The binder covered a largely hydrophobic patch on a polyketide cyclase/dehydrase/lipid transport protein from Pseudonocardiaceae. A helical stretch rich in leucine formed most of this surface, a nearby loop and strand completed it, and several arginines gave it positive charge.

Target sequence: MIAVERSFAVATQLPTVVGYLTDWGNSREWDPGTVTCTKISDGPVGLGTEWRNALRLLHRTVIVDFRLEHLDDDRLVFSGRNRGATSTDTITCTPRDGGGTSIHYDSVVHLHRLARLASPLLRREFERIGDELIGQMTAALERQV

The starting design was a minibinder of 79 residues: MEDSEERRRRKEEAARETLEEYAAVFDLIIENYDILERRARRNGGGADEETRRLLAELQENLEMLLRYLGEDMAEIEAM

Predicted structure:
């Protein structure tokens, strides 16, 4: 099991943060590991929406299917899965005194038996991505109105 | 239920798929092991503690990969 978390603040107001992040299609703009993200479920974005992401991990392309599992005013949960792993990404948002939003991003990855043999490499890769994510997500969110 | 030709074909397909999966994980580990080892050599012939631990862990995982492969190939043979 790999667990990575980051906490940071953005100038963007909470409803705008949640609205932007609810659409996982925007992940190309804020997730350093995402190459493409394609909505694969029918209907408008909401609870149960699914996307297929192409991720770049350890110089390889990995396909992961994501689903929006939880959606409320200040918390989002996405599940991810493929043959080698399942993941849970939890994004919790809190309004800041004086404006802006505090964001806590928590990612938990369960690796399948064979994929566990690459766990030390994947942990390092996810930590690197988490560091880069702070700046990229901040920039993407602060471009929103 | 299944004749001997169908059983042999099923075993061959399972073996091929298994070897491909193991080869992919093996290649990933080896590529990154080589990168880390070259980096450790450049740093004065020594490696920091974190890099040393990672190299050792990858070596153990390559050994476990071979064990898993042996177990899976034996299970396929017994099909």

Two binder helices met the target. From the first, Y22 and V25 rested on target L114, I29 on L117, N32 on L121, and L28 on L58 and R60, while E31 formed a salt bridge with R60. From the second, N61, M64, L65 and Y68 gathered around target L117. Binder L54, E57 and L58 covered target P120, L121 and R124, and binder E71 and D72 paired with target R113.

All structures and binding outcomes described here were computed, and none was measured in an experiment. Each round made one or more substitutions in the running best, initially the starting design.

## Round 1: R10L

R10L, in the first helix, scored above the starting design and was carried forward. Neither the arginine nor the leucine had a lasting contact with the target, so the interface did not explain the gain.

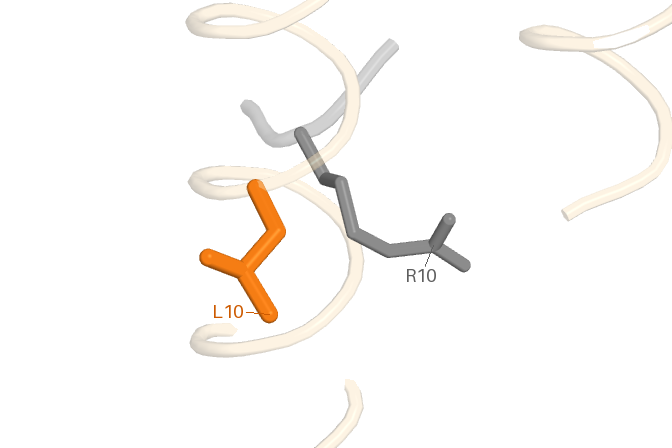
R10L is shown with no target residue near enough to draw; in the close-ups, old side chains are gray, new ones orange and target residues blue. Dashes in these pictures mark polar contacts in a single prediction; only those that persist from model to model count as bonds in the text.

## Round 2: E21Q

E21Q, in the first helix, scored about level with the running best and was not kept. The glutamate had formed a salt bridge with target R83, whereas glutamine only grazed R83 and L114. Glutamine is similar in size but uncharged, which suggested that this salt bridge was dispensable.

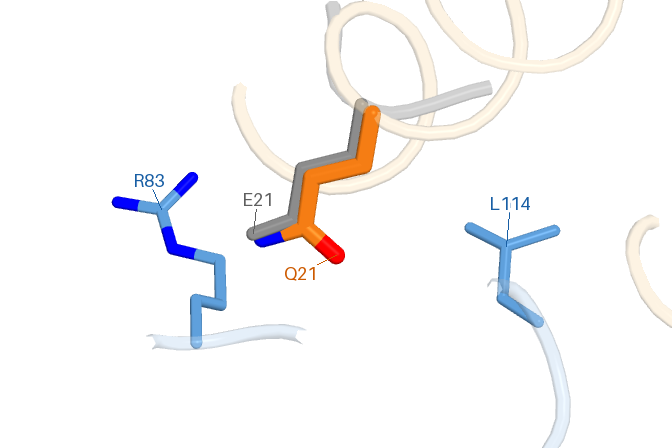
E21Q is shown with target R83 and L114.

## Round 3: Y22E, L58I and E71W

Together, Y22E, L58I and E71W made the design far less likely to bind, by the model. Binder Y22 had lain against target L114, binder L58 against L121, and E71 had paired with R113. The variant could not be placed reliably on the target. Adding charge beside a leucine, reshaping a hydrophobic contact or removing a salt bridge could each have contributed.

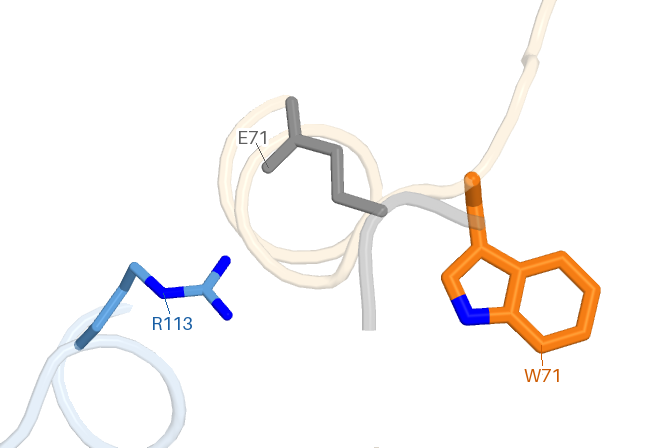
E71W is shown with target R113, the variant laid onto the earlier design's pose.

## Round 4: N32A

N32A, in the first helix, was expected to reduce affinity greatly. Asparagine had touched target L58 and L121, and with alanine the binding arrangement became uncertain. A lone methyl group was probably too short to span these leucines, one in a loop and the other in a helix.

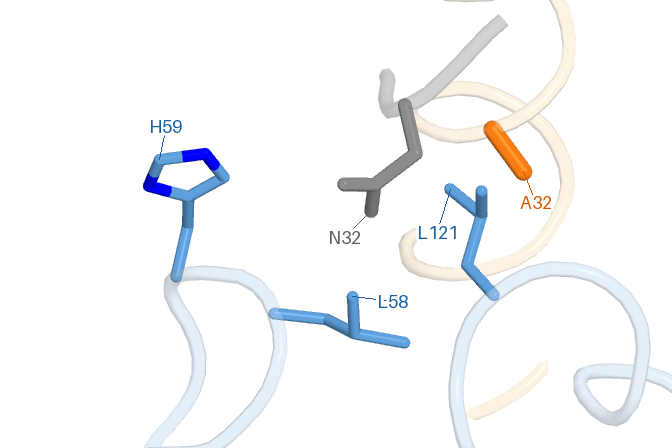
N32A is shown with target L58, H59 and L121.

## Round 5: E21K

With E21K, the design scored far below the running best. Lysine replaced the acidic partner of target R83, and no dependable complex emerged. Since neutral glutamine had been tolerated, the likely problem was a positive charge near the arginine. Removing a charge and reversing it can have very different costs.

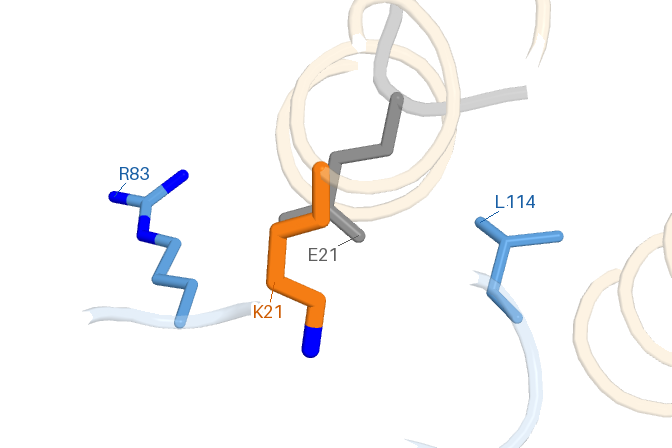
E21K is shown with target R83 and L114, the variant laid onto the earlier design's pose.

## Round 6: L65F

L65F, in the second helix, was expected to reduce affinity sharply. Phenylalanine touched target L117 as leucine had, but binder M64 lost its contact with L117, while binder L58 gained one with target P120. The rigid ring may have crowded the side chains sharing L117, even though it kept the position hydrophobic.

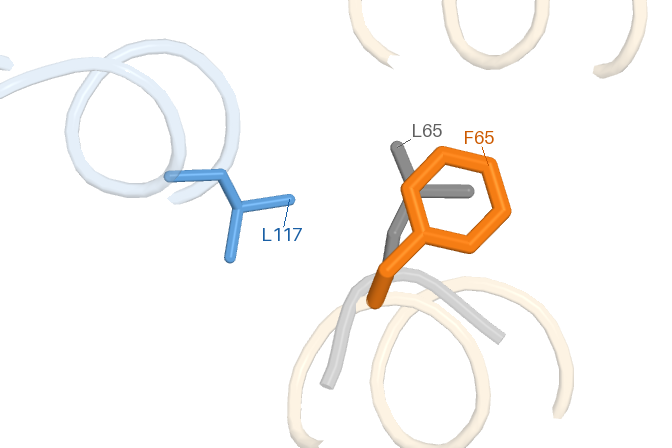
L65F is shown with target L117.

## Round 7: V25L

By the model, V25L left the design much less likely to bind. This first-helix valine had sat against target L114, and the leucine variant had no clear placement. Leucine generally suits helices better than valine, so the loss more plausibly came from its extra length and different branching in a tight space.

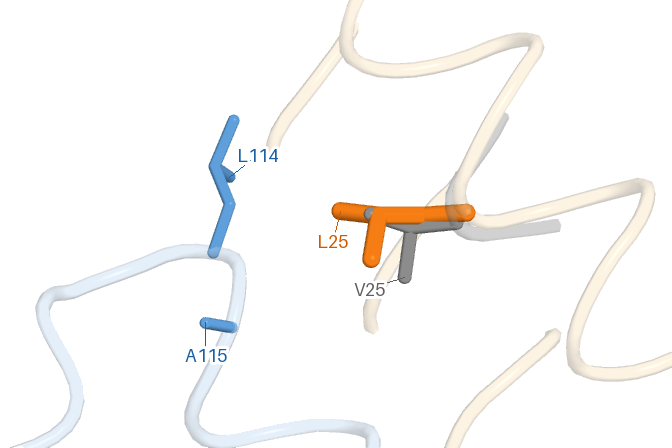
V25L is shown with target L114 and A115.

## Round 8: Y68E

Y68E, in the second helix, scored far below the running best. Tyrosine had leaned on target R113 and L117, and with glutamate the binder's position was unresolved. An acid could in principle pair with R113, but it apparently could not replace a broad ring covering both arginine and leucine.

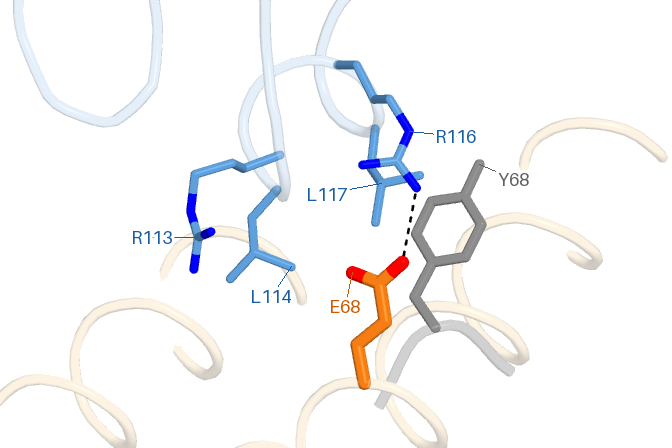
Y68E is shown with target R113, L114, R116 and L117.

## Round 9: D27L, L54F and E71A

The combination of D27L, L54F and E71A was expected to reduce affinity by a wide margin. Binder D27 had made a backbone hydrogen bond to target R60, which leucine only brushed. F54 kept the contacts with target P120 and R124 and added L121, while A71 gave up the salt bridge to R113. Elsewhere, binder Y68 lost R113 and binder E21 gained L114. The losses seemed to outweigh the added packing, though no single substitution could be blamed.

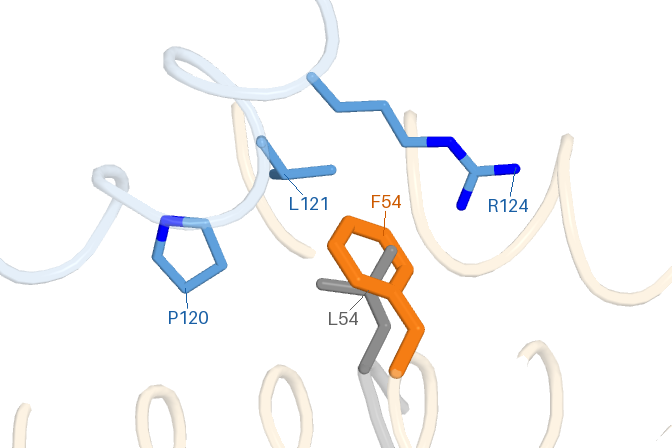
L54F is shown with target P120, L121 and R124.

## Round 10: N32S

N32S scored below the running best. Serine still touched target L121 and made a hydrogen bond to S119, but no longer reached target L58. Binder E21, D27 and L28 picked up packing with target L114, R60 and A118, respectively. Meanwhile, binder E31 lost its salt bridge with R60, and binder L54 and L58 parted from R124 and L121. As with alanine, a shorter side chain appeared to fill the site poorly, although serine cost less.

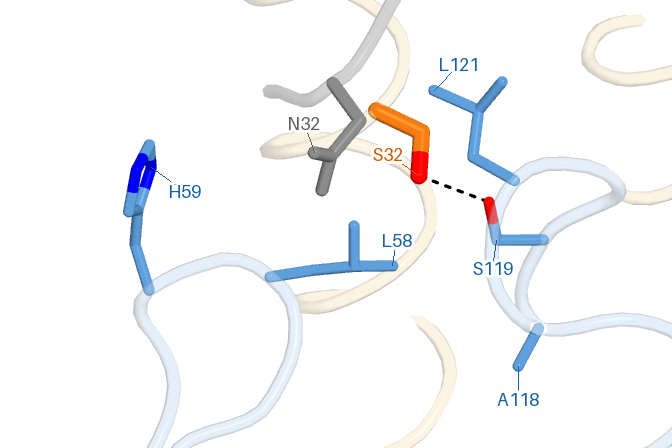
N32S is shown with target L58, H59, A118, S119 and L121.

## Round 11: L54D

L54D, in the second helix, made binding far less likely in the model. Leucine had covered target P120 and R124, and the aspartate variant found no convincing fit. Despite the nearby arginine, a short acid was probably a poor replacement for a hydrocarbon surface against the proline ring.

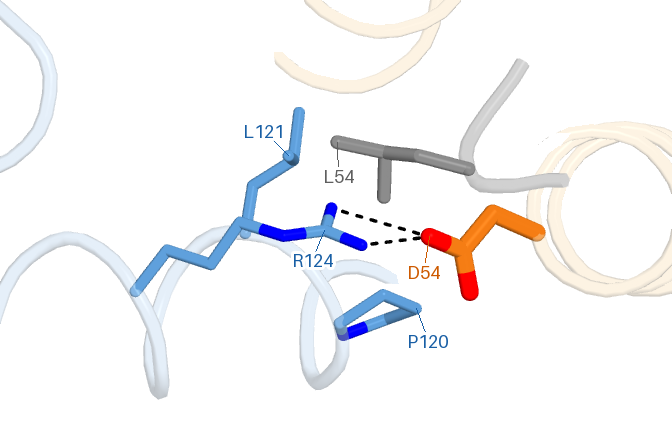
L54D is shown with target P120, L121 and R124.

## Round 12: I29L, M64H and D72N

A variant carrying I29L, M64H and D72N scored far below the running best. Binder position 29 still met target L117, but H64 only skimmed it where methionine had packed, and N72 lost the salt bridge to R113. Binder Y68 came away from both R113 and L117, and E21 traded target R83 for R113 and L114. Poorer coverage of L117 was a plausible cause, but the substitutions were not tested separately.

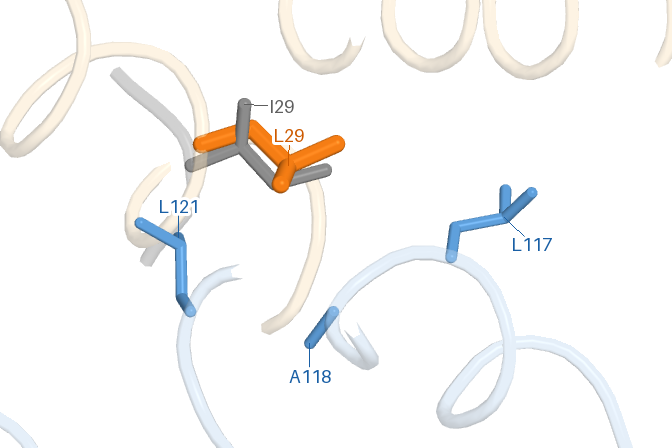
I29L is shown with target L117, A118 and L121.

## Round 13: E71D

E71D, in the second helix, was expected to reduce affinity. Glutamate had formed a salt bridge with target R113, while aspartate held no consistent contact. The charge was unchanged and the side chain one carbon shorter, so reach seemed to matter here.

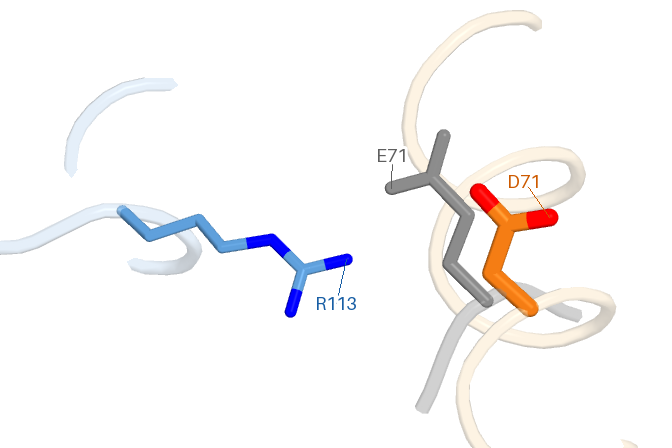
E71D is shown with target R113.

## Round 14: A14L, E21M and Y68E

With A14L, E21M and Y68E, the design was far less likely to bind, by the model. Binder A14 had made no regular contact, E21 had paired with target R83, and Y68 had covered R113 and L117. The new complex was too uncertain to interpret. Y68E alone had already caused a large loss and could account for this one, leaving the effects of the other two unknown.

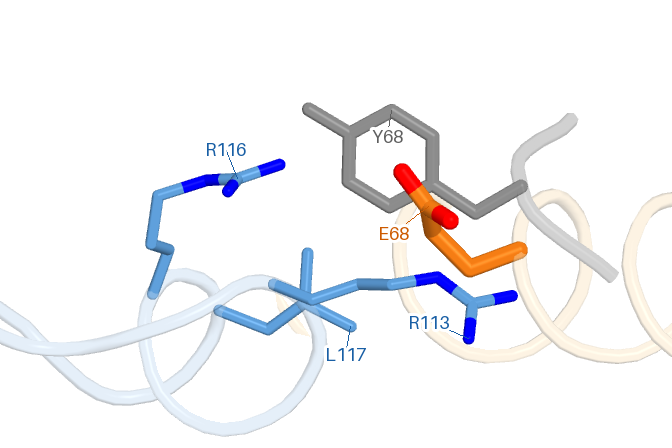
Y68E is shown with target R113, R116 and L117.

## Round 15: N32Y

N32Y was expected to enhance affinity, and it joined R10L in the running best. Tyrosine touched the same target residues as asparagine, L58 and L121, so new partners did not explain the gain. Its ring probably filled the space between the leucines more fully, a reading consistent with the losses for the smaller alanine and serine.

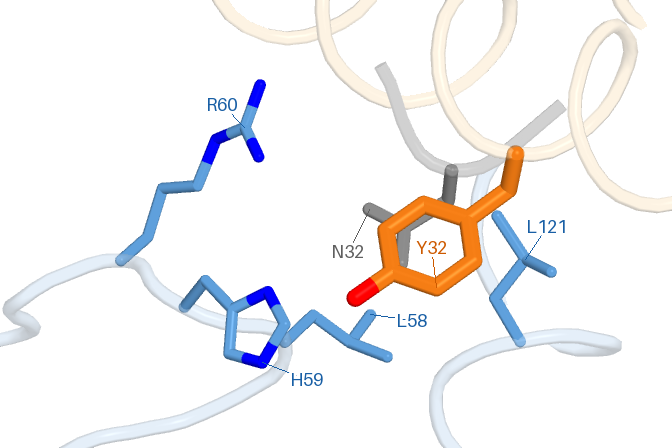
N32Y is shown with target L58, H59, R60 and L121.

## Round 16: E17D, R39E and Y68E

E17D, R39E and Y68E together scored far below the new running best. Binder E17 had lacked a stable contact, R39 had sat near the like charge of target R124, and Y68 had rested on R113 and L117. The variant had no trustworthy placement. Any relief of repulsion from R39E may have been masked by the loss of the tyrosine.

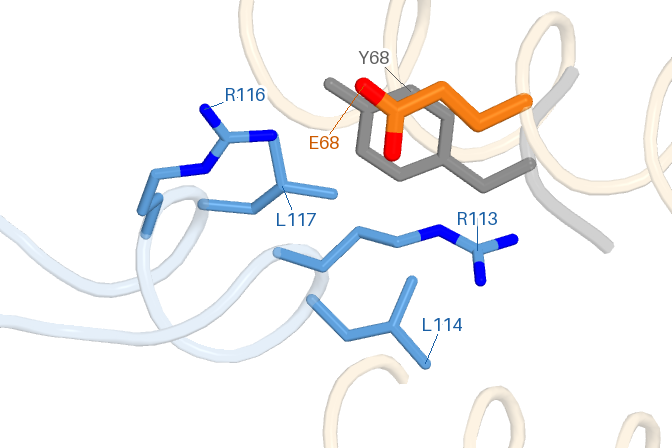
Y68E is shown with target R113, L114, R116 and L117.

## Round 17: Y68E

Y68E alone, now made in the design carrying N32Y, was again expected to reduce affinity greatly. Without the ring against target R113 and L117, the binder had no well-defined position. The gain at position 32 evidently could not compensate for this loss on the other helix.

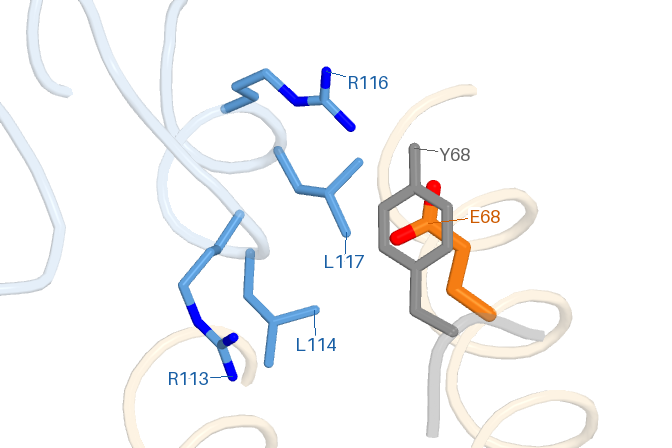
Y68E is shown with target R113, L114, R116 and L117.

## Round 18: E17D, F26R and L36F

E17D, F26R and L36F, all in the first helix, made the design more likely to bind, by the model, and were kept. Positions 17 and 26 had no persistent target contact before or after. L36 had none either, but F36 reached target R124, and binder E31 gained a hydrogen bond to target H59. Aromatic rings can stack favorably against arginine, offering one possible explanation, but the credit belonged to the three substitutions as a group.

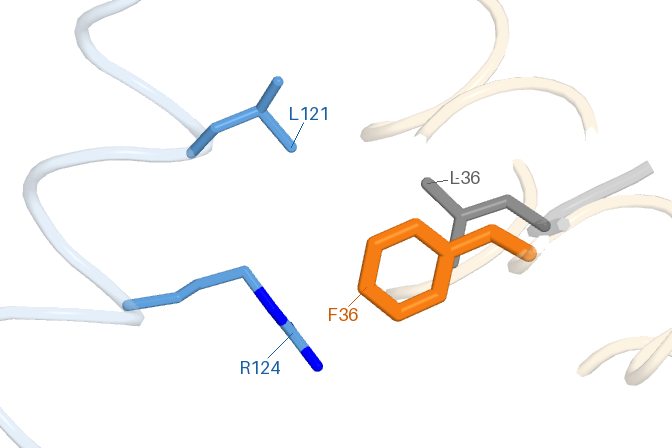
L36F is shown with target L121 and R124.

## The final design and what the target favored

The best design overall carried R10L, E17D, F26R, N32Y and L36F: MEDSEERRRLKEEAARDTLEEYAAVRDLIIEYYDIFERRARRNGGGADEETRRLLAELQENLEMLLRYLGEDMAEIEAM

It scored far above the starting design, and its interface was predicted with confidence. In this complex, binder Y32 also made a hydrogen bond to target H59, and binder E50 formed a salt bridge with target R124.

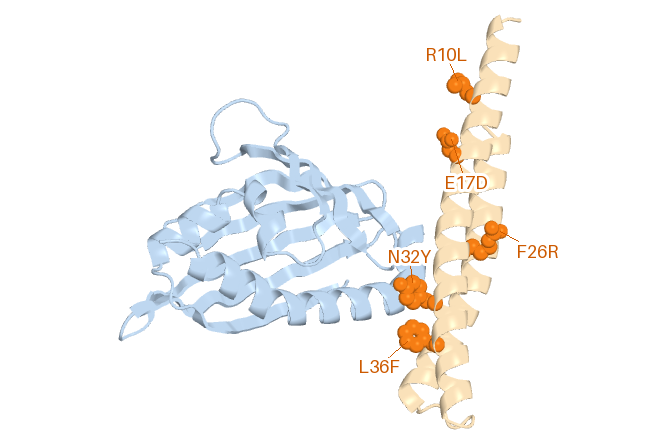
The whole final complex is shown with the target pale blue, the binder pale orange and the side chains that differ from the start as orange spheres.

The predictions favored close, mostly hydrophobic coverage of the target's leucines. Binder Y22 and V25 covered L114, while I29, M64, L65 and Y68 surrounded L117, whose backbone made a hydrogen bond with binder N61. The preferred size depended on the position. Valine at 25 and leucine at 65 did much better than larger replacements, whereas position 32, between target L58 and L121, favored tyrosine and disfavored small side chains.

Around that core, the favored design met the target's arginines with acids: E21 at R83, E31 at R60, E50 at R124, and E71 and D72 at R113. Position 71 appeared to need the length of glutamate, while position 21 tolerated neutral glutamine. A ring at position 36 beside R124 was supported only as part of a combination.

The predictions argued against a positive charge at binder position 21, and against replacing L54 or Y68 with an acid, even though both lay beside target arginines. Where a binder side chain covered a target leucine or proline as well as an arginine, these two positions suggested keeping its hydrophobic surface.